Client: The target is a nuclear transport factor 2 family protein from an unclassified Pseudomonas.

Target sequence: MSAQLVLSFVAAAERLDMAAMLKCLHPDCEFRNQPLPGWTVARGLPAVSRQLRALLWLVRDFKVLSIRKVKQVDGVLSFVRSERLNVLGRIVELEISAEFRFRDGRIVYWQDDFSLGELRSVLFKRCR

Starting antibody Fv, numbered sequentially along each chain: VH: EVKLQESGPSLVKPSQTLSLTCSVTGDPYSKSKYSWIRQFPGNRLEYMGFVDSDGKTDYNPSLKSRISITRDTSKNQYYLDLNSVTTEDTAVYYCANENLYYWGQGTTVTVSS VL: DIELTQSPATLSVTPGNSVSISCRASQSLDDDDEIFFLFWYQQKSHESPRLLIKYVIMLQSGIPSRFSGSGSGTDFTLSINSVETEDLAVYFCQQDQFIPYTFGGGTKLEIK

Consultant: All structures and binding effects here are computed predictions, not experimental measurements.

Client: What happens with light-chain D32Q and Y55L?

Consultant: Predicted affinity is much lower. In CDR-L2, Y55 rests against target L7 and I67 and hydrogen-bonds to the I67 backbone. Leucine keeps the packing but has no hydroxyl, and the bond disappears. In CDR-L1, D32 only grazes target Q72, and glutamine finds no lasting partner. The lost bond is the likelier cause, though the swaps aren't separated.

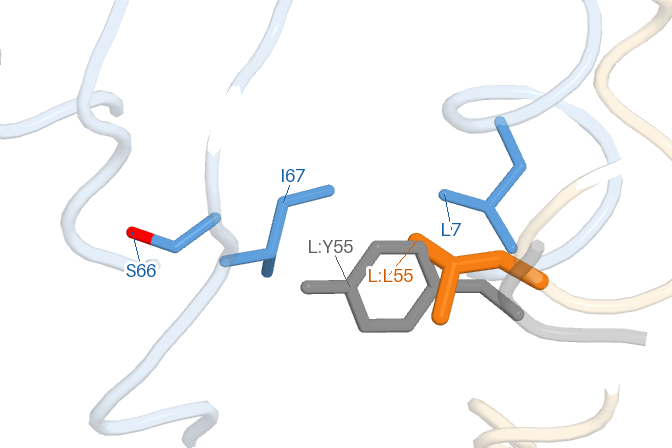
Light-chain Y55L beside target L7, S66 and I67, with the old side chain gray, the new one orange and target residues blue. The close-ups each come from a single predicted structure, whose polar contacts are dashed; the text counts only contacts that most of the models share.

Client: How about heavy-chain Y29R with light-chain Y55K?

Consultant: This design is predicted to bind far worse, and it has no reliable pose. In the parent, still the starting design, CDR-H1 Y29 lies against target E93. Lysine at light-chain 55 would bring a charge beside the hydrophobic target L7 and I67, which may be costly, but either swap could contribute.

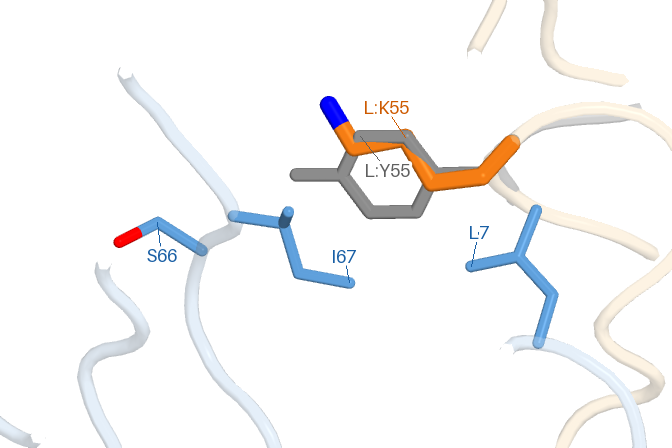
Light-chain Y55K with target L7, S66 and I67.

Client: And heavy-chain Y101I with light-chain S61T?

Consultant: The modelled interaction gets stronger, so this becomes the parent. In CDR-H3, Y101 touches target K63, while isoleucine reaches both K63 and L65, plausibly a better hydrophobic fit along that strand. Light-chain S61 brushes target E14, and threonine brushes R15 too. Heavy-chain Y102 trades its hydrogen bond to target R84 for packing on K63. Neither swap can be credited alone.

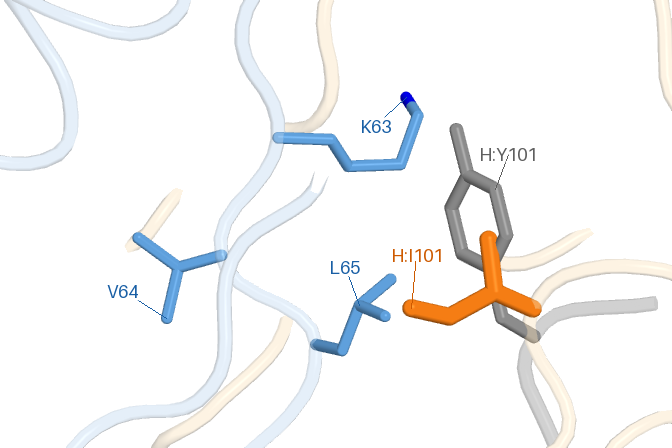
Heavy-chain Y101I with target K63, V64 and L65.

Client: What does heavy-chain K31Q do?

Consultant: It is expected to reduce affinity. K31, in CDR-H1, forms a salt bridge with target E118, whereas neutral glutamine merely skims target E93. Losing the charge pair probably explains the drop, and the parent keeps its lysine.

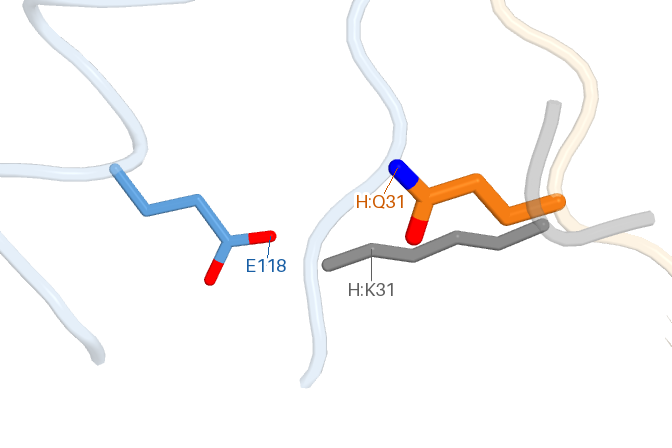
Heavy-chain K31Q with target E118.

Client: What about heavy-chain Y102R with light-chain Y55T?

Consultant: The pair is predicted to be very harmful, and no dependable pose emerges. Arginine would put a positive charge where Y102 meets target K63. Threonine is probably too short to replace Y55's contacts with target L7, S66 and I67. Both explanations are inferences from the parent.

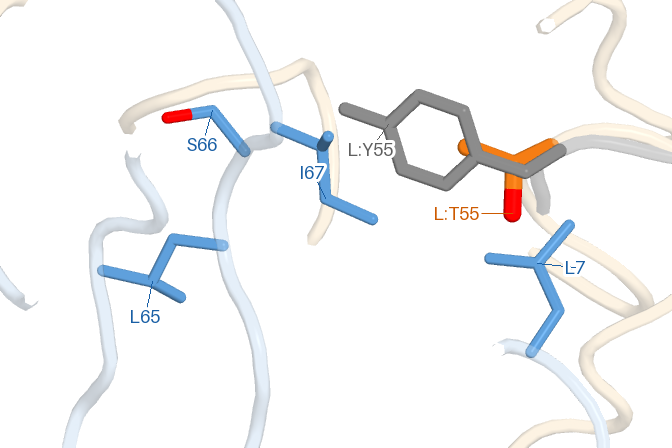
Light-chain Y55T laid onto the parent's pose, with target L7, L65, S66 and I67.

Client: How does light-chain I57L fare?

Consultant: Predicted affinity is lower. Both side chains at this CDR-L2 position sit against Q4 and L7 on a target helix. Elsewhere, heavy-chain P28 loses target I91, and target S66 passes from light-chain Y55 to heavy-chain N99. Isoleucine's branching may seat the loop better, but the local contacts don't explain the difference.

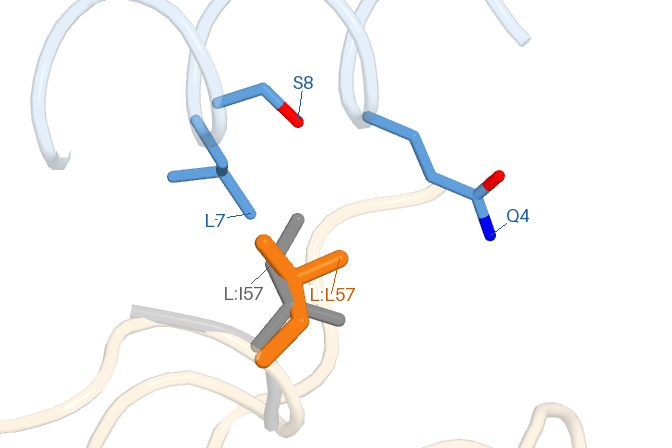
Light-chain I57L with target Q4, L7 and S8.

Client: And light-chain D31N with I35W, both in CDR-L1?

Consultant: The modelled interaction gets much weaker. Asparagine drops D31's hydrogen bond to the target K69 backbone. I35 touches target L7 and V70, and tryptophan extends to A3, V6, I67, L77 and F79 as well. However, heavy-chain I101 and Y102 both leave target K63. The bulky ring may gain local contact at the expense of the overall fit, though the lost bond could also matter.

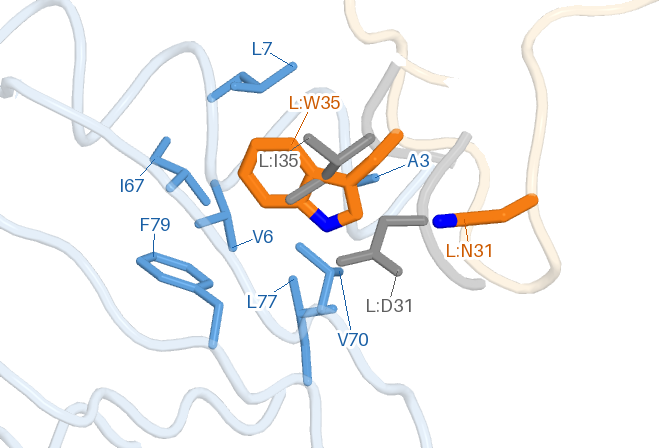
Light-chain I35W and D31N with target A3, V6, L7, I67, V70, L77 and F79.

Client: What comes of heavy-chain Y29H with light-chain I35F?

Consultant: Again, the design is predicted to bind far worse. Histidine gives up Y29's packing and backbone hydrogen bond at target E93, leaving only glancing contacts. Phenylalanine spreads over much the same hydrophobic patch as tryptophan, and again heavy-chain I101 loses target K63 and light-chain I57 loses Q4. That repetition suggests an aromatic ring at 35 disturbs the fit, although neither design isolates it.

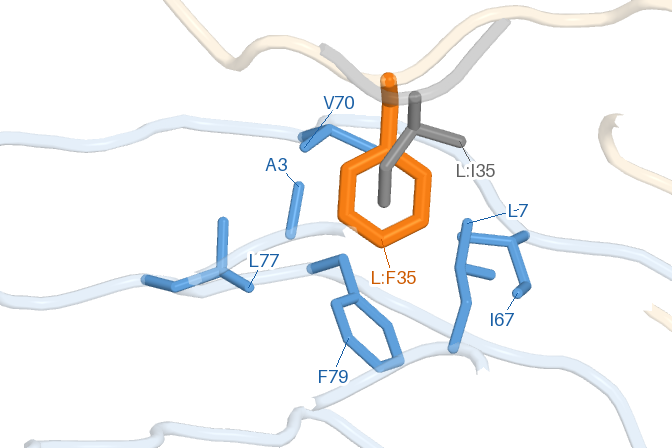
Light-chain I35F with target A3, L7, I67, V70, L77 and F79.

Client: How about light-chain E34L and F37Y?

Consultant: Together they are expected to enhance affinity, and both carry forward. In CDR-L1, E34 hydrogen-bonds to the target M1 backbone, while leucine settles against V70, K71 and Q72. F37 packs against target I67, and tyrosine, with its added hydroxyl, hydrogen-bonds to that residue's backbone. Heavy-chain G26 also gains a backbone bond to target R84. Either the new packing or the new bonds could account for the gain.

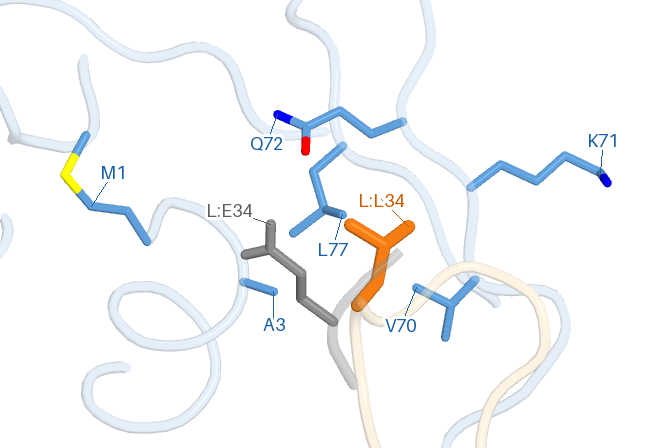
Light-chain E34L with target M1, A3, V70, K71, Q72 and L77.

Client: What happens with light-chain Y55Q and I57Q?

Consultant: Predicted affinity is far lower, and the pose moves. Q55 still touches target L7 and I67 but lacks tyrosine's backbone bond. Q57 keeps isoleucine's packing and adds hydrogen bonds to target S8 and the Q4 backbone. Meanwhile, CDR-H3 loses contacts with target K63 and L65. The new polar bonds apparently cannot make up for the altered seating.

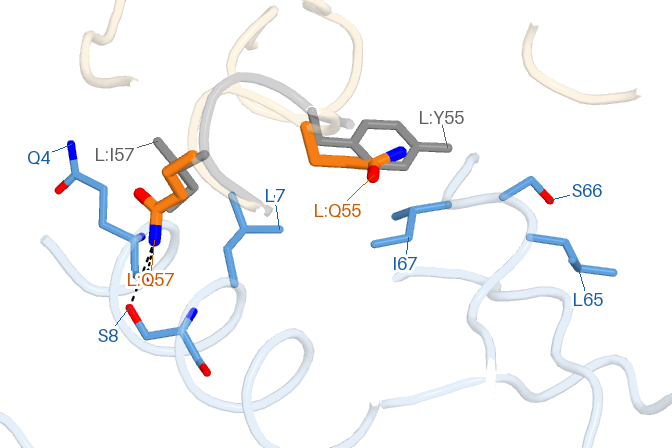
Light-chain Y55Q and I57Q with target Q4, L7, S8, L65, S66 and I67.

Client: And light-chain D30S?

Consultant: That swap is predicted to be helpful and joins the parent. Neither residue makes steady contact with the target, though nearby light-chain D32 now rests against target V70. Removing a charge from the acidic CDR-L1 may let the loop settle differently, but the contacts give no direct explanation.

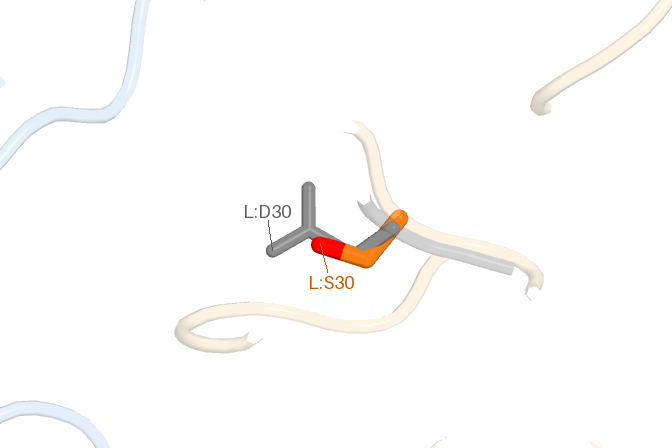
Light-chain D30S, with no target residue close enough to be drawn.

Client: What does light-chain T61L do?

Consultant: It is predicted to be harmless but brings no gain, so the parent stays. T61 hydrogen-bonds to the target E14 backbone, while leucine leans on R15 instead. This spot on the helix seems to accept either polar or nonpolar contact.

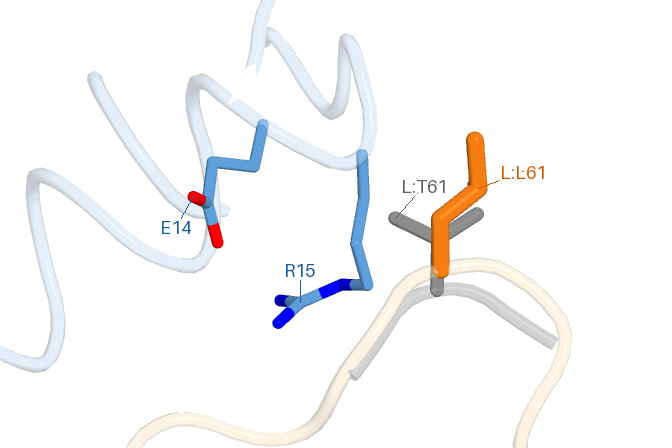
Light-chain T61L with target E14 and R15.

Client: How about heavy-chain D58T with light-chain T61S?

Consultant: Predicted affinity is about the same, and neither swap is kept. Heavy-chain 58, in CDR-H2, has no lasting target contact either way. Serine retains a hydroxyl and the bond to target E14, suggesting that threonine's methyl group adds little.

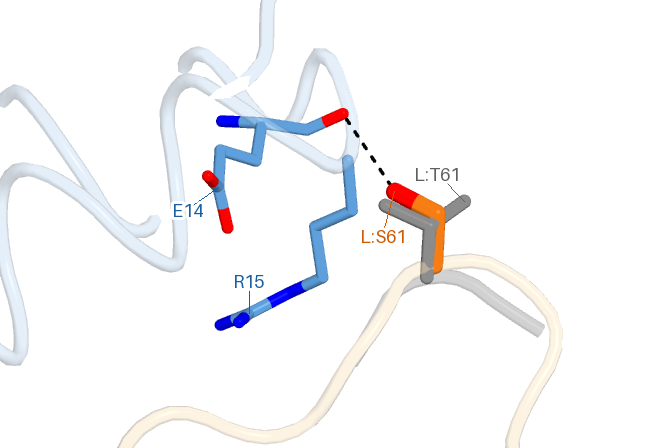
Light-chain T61S with target E14 and R15.

Client: And light-chain Q60E?

Consultant: The modelled interaction is essentially unchanged, so Q60 stays. This CDR-L2 glutamine only brushes target E14 and K63. Glutamate forms a salt bridge with K63 but also sits near the negative E14, so attraction and repulsion may cancel.

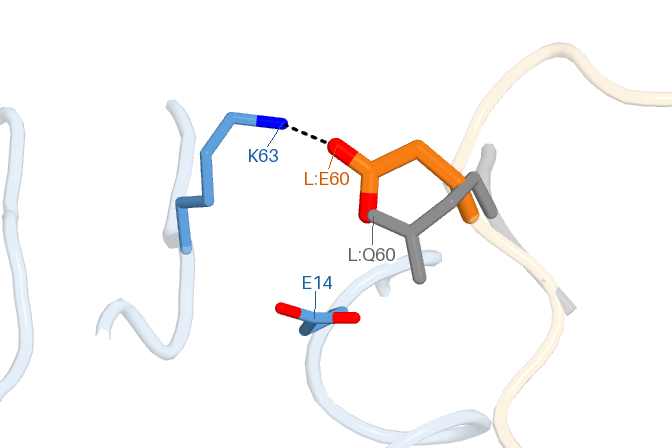
Light-chain Q60E with target E14 and K63.

Client: What about heavy-chain N99H with light-chain T61S?

Consultant: The design is predicted to bind about as well as the parent, which stands. In CDR-H3, histidine lies against target L65 just as asparagine does. Serine now only skims target E14 and R15, another hint that the hydrogen bond there is dispensable.

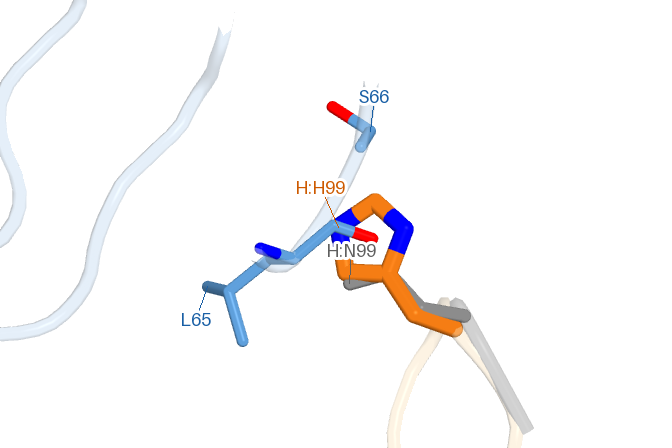
Heavy-chain N99H with target L65 and S66.

Client: How do heavy-chain Y29G and Y102K fare?

Consultant: They are expected to leave affinity roughly unchanged and aren't adopted. Y29 packs along target I91, V92 and E93 with backbone hydrogen bonds to I91 and E93, and Y102 touches target K63. Neither replacement holds a steady contact, so the contacts don't explain this tolerance. In hindsight, it points toward the light-chain swaps at 55 and 35 in the earlier designs that also changed these tyrosines.

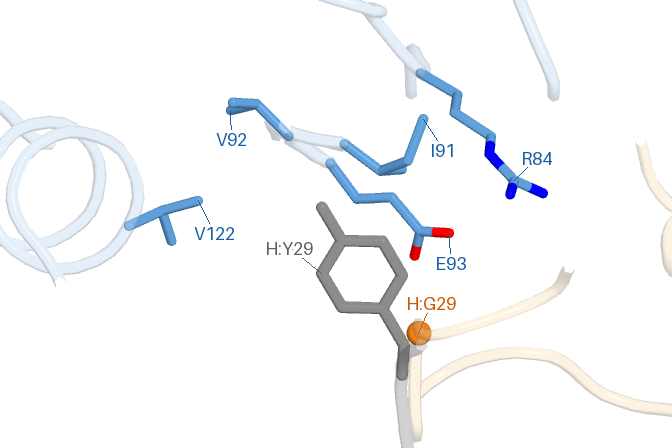
Heavy-chain Y29G with target R84, I91, V92, E93 and V122.

Client: And light-chain D32N?

Consultant: Predicted affinity barely moves, and D32 remains. Aspartate rests against target V70, while asparagine, whose amide can donate a hydrogen bond, bonds to the V70 backbone. Some heavy-chain contacts with target R84, I91 and V92 fall away, perhaps offsetting that bond.

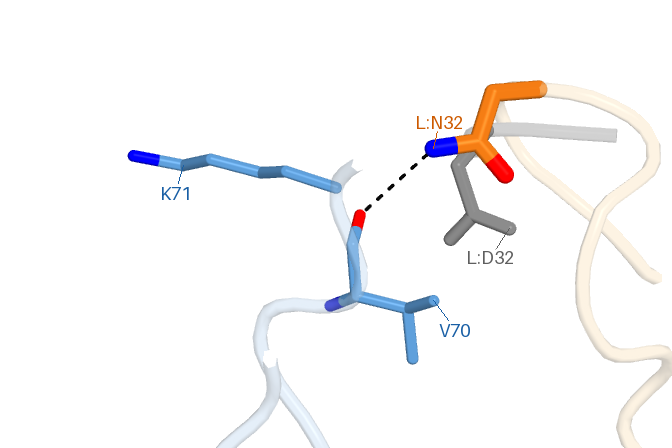
Light-chain D32N with target V70 and K71.

Client: Which design is best overall?

Consultant: The current parent, carrying heavy-chain Y101I and light-chain D30S, E34L, F37Y and S61T. It is predicted to bind far better than the starting design, with a confidently modelled interface.

Its sequence: VH: EVKLQESGPSLVKPSQTLSLTCSVTGDPYSKSKYSWIRQFPGNRLEYMGFVDSDGKTDYNPSLKSRISITRDTSKNQYYLDLNSVTTEDTAVYYCANENLIYWGQGTTVTVSS VL: DIELTQSPATLSVTPGNSVSISCRASQSLSDDDLIFYLFWYQQKSHESPRLLIKYVIMLQTGIPSRFSGSGSGTDFTLSINSVETEDLAVYFCQQDQFIPYTFGGGTKLEIK

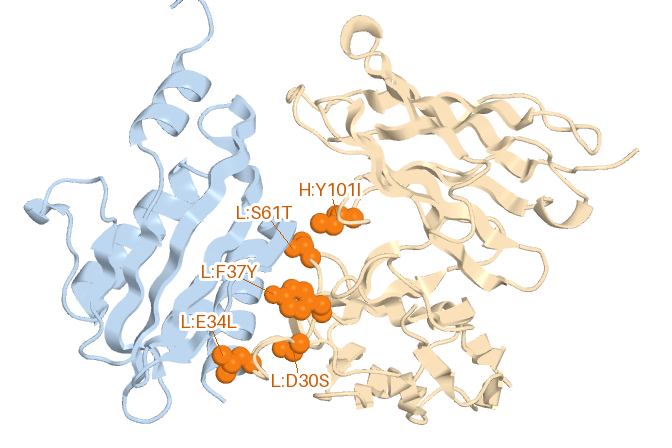
The whole final complex, with the target pale blue, the binder pale orange and side chains that differ from the start as orange spheres.

Client: So what does this target want from a binder?

Consultant: The predictions favor a light chain that covers the helix around target L7 and hydrogen-bonds to the strand backbone at I67. Light-chain Y55 looks central, since every design replacing it has much lower predicted affinity, although each includes another swap. Light-chain Y37 bonds to the same target residue, and framework K54 pairs with target E14 and bonds to the V64 backbone.

Around that core, the predictions favor aliphatic side chains: light-chain L34 and I35 by target V70, light-chain I57 and M58 on the helix, and heavy-chain I101 against target K63 and L65. They also favor serine over aspartate at light-chain 30 and lysine over glutamine at heavy-chain 31, though the latter's salt bridge isn't evident in the final model. Light-chain 32, 60 and 61 and heavy-chain 29, 58, 99 and 102 tolerate at least some changes.

The predictions argue against replacing light-chain Y55, putting large rings at light-chain 35 or substituting light-chain I57, even with leucine. Extra contacts seem to offer little when they disturb the fit elsewhere or place a charge beside a like one.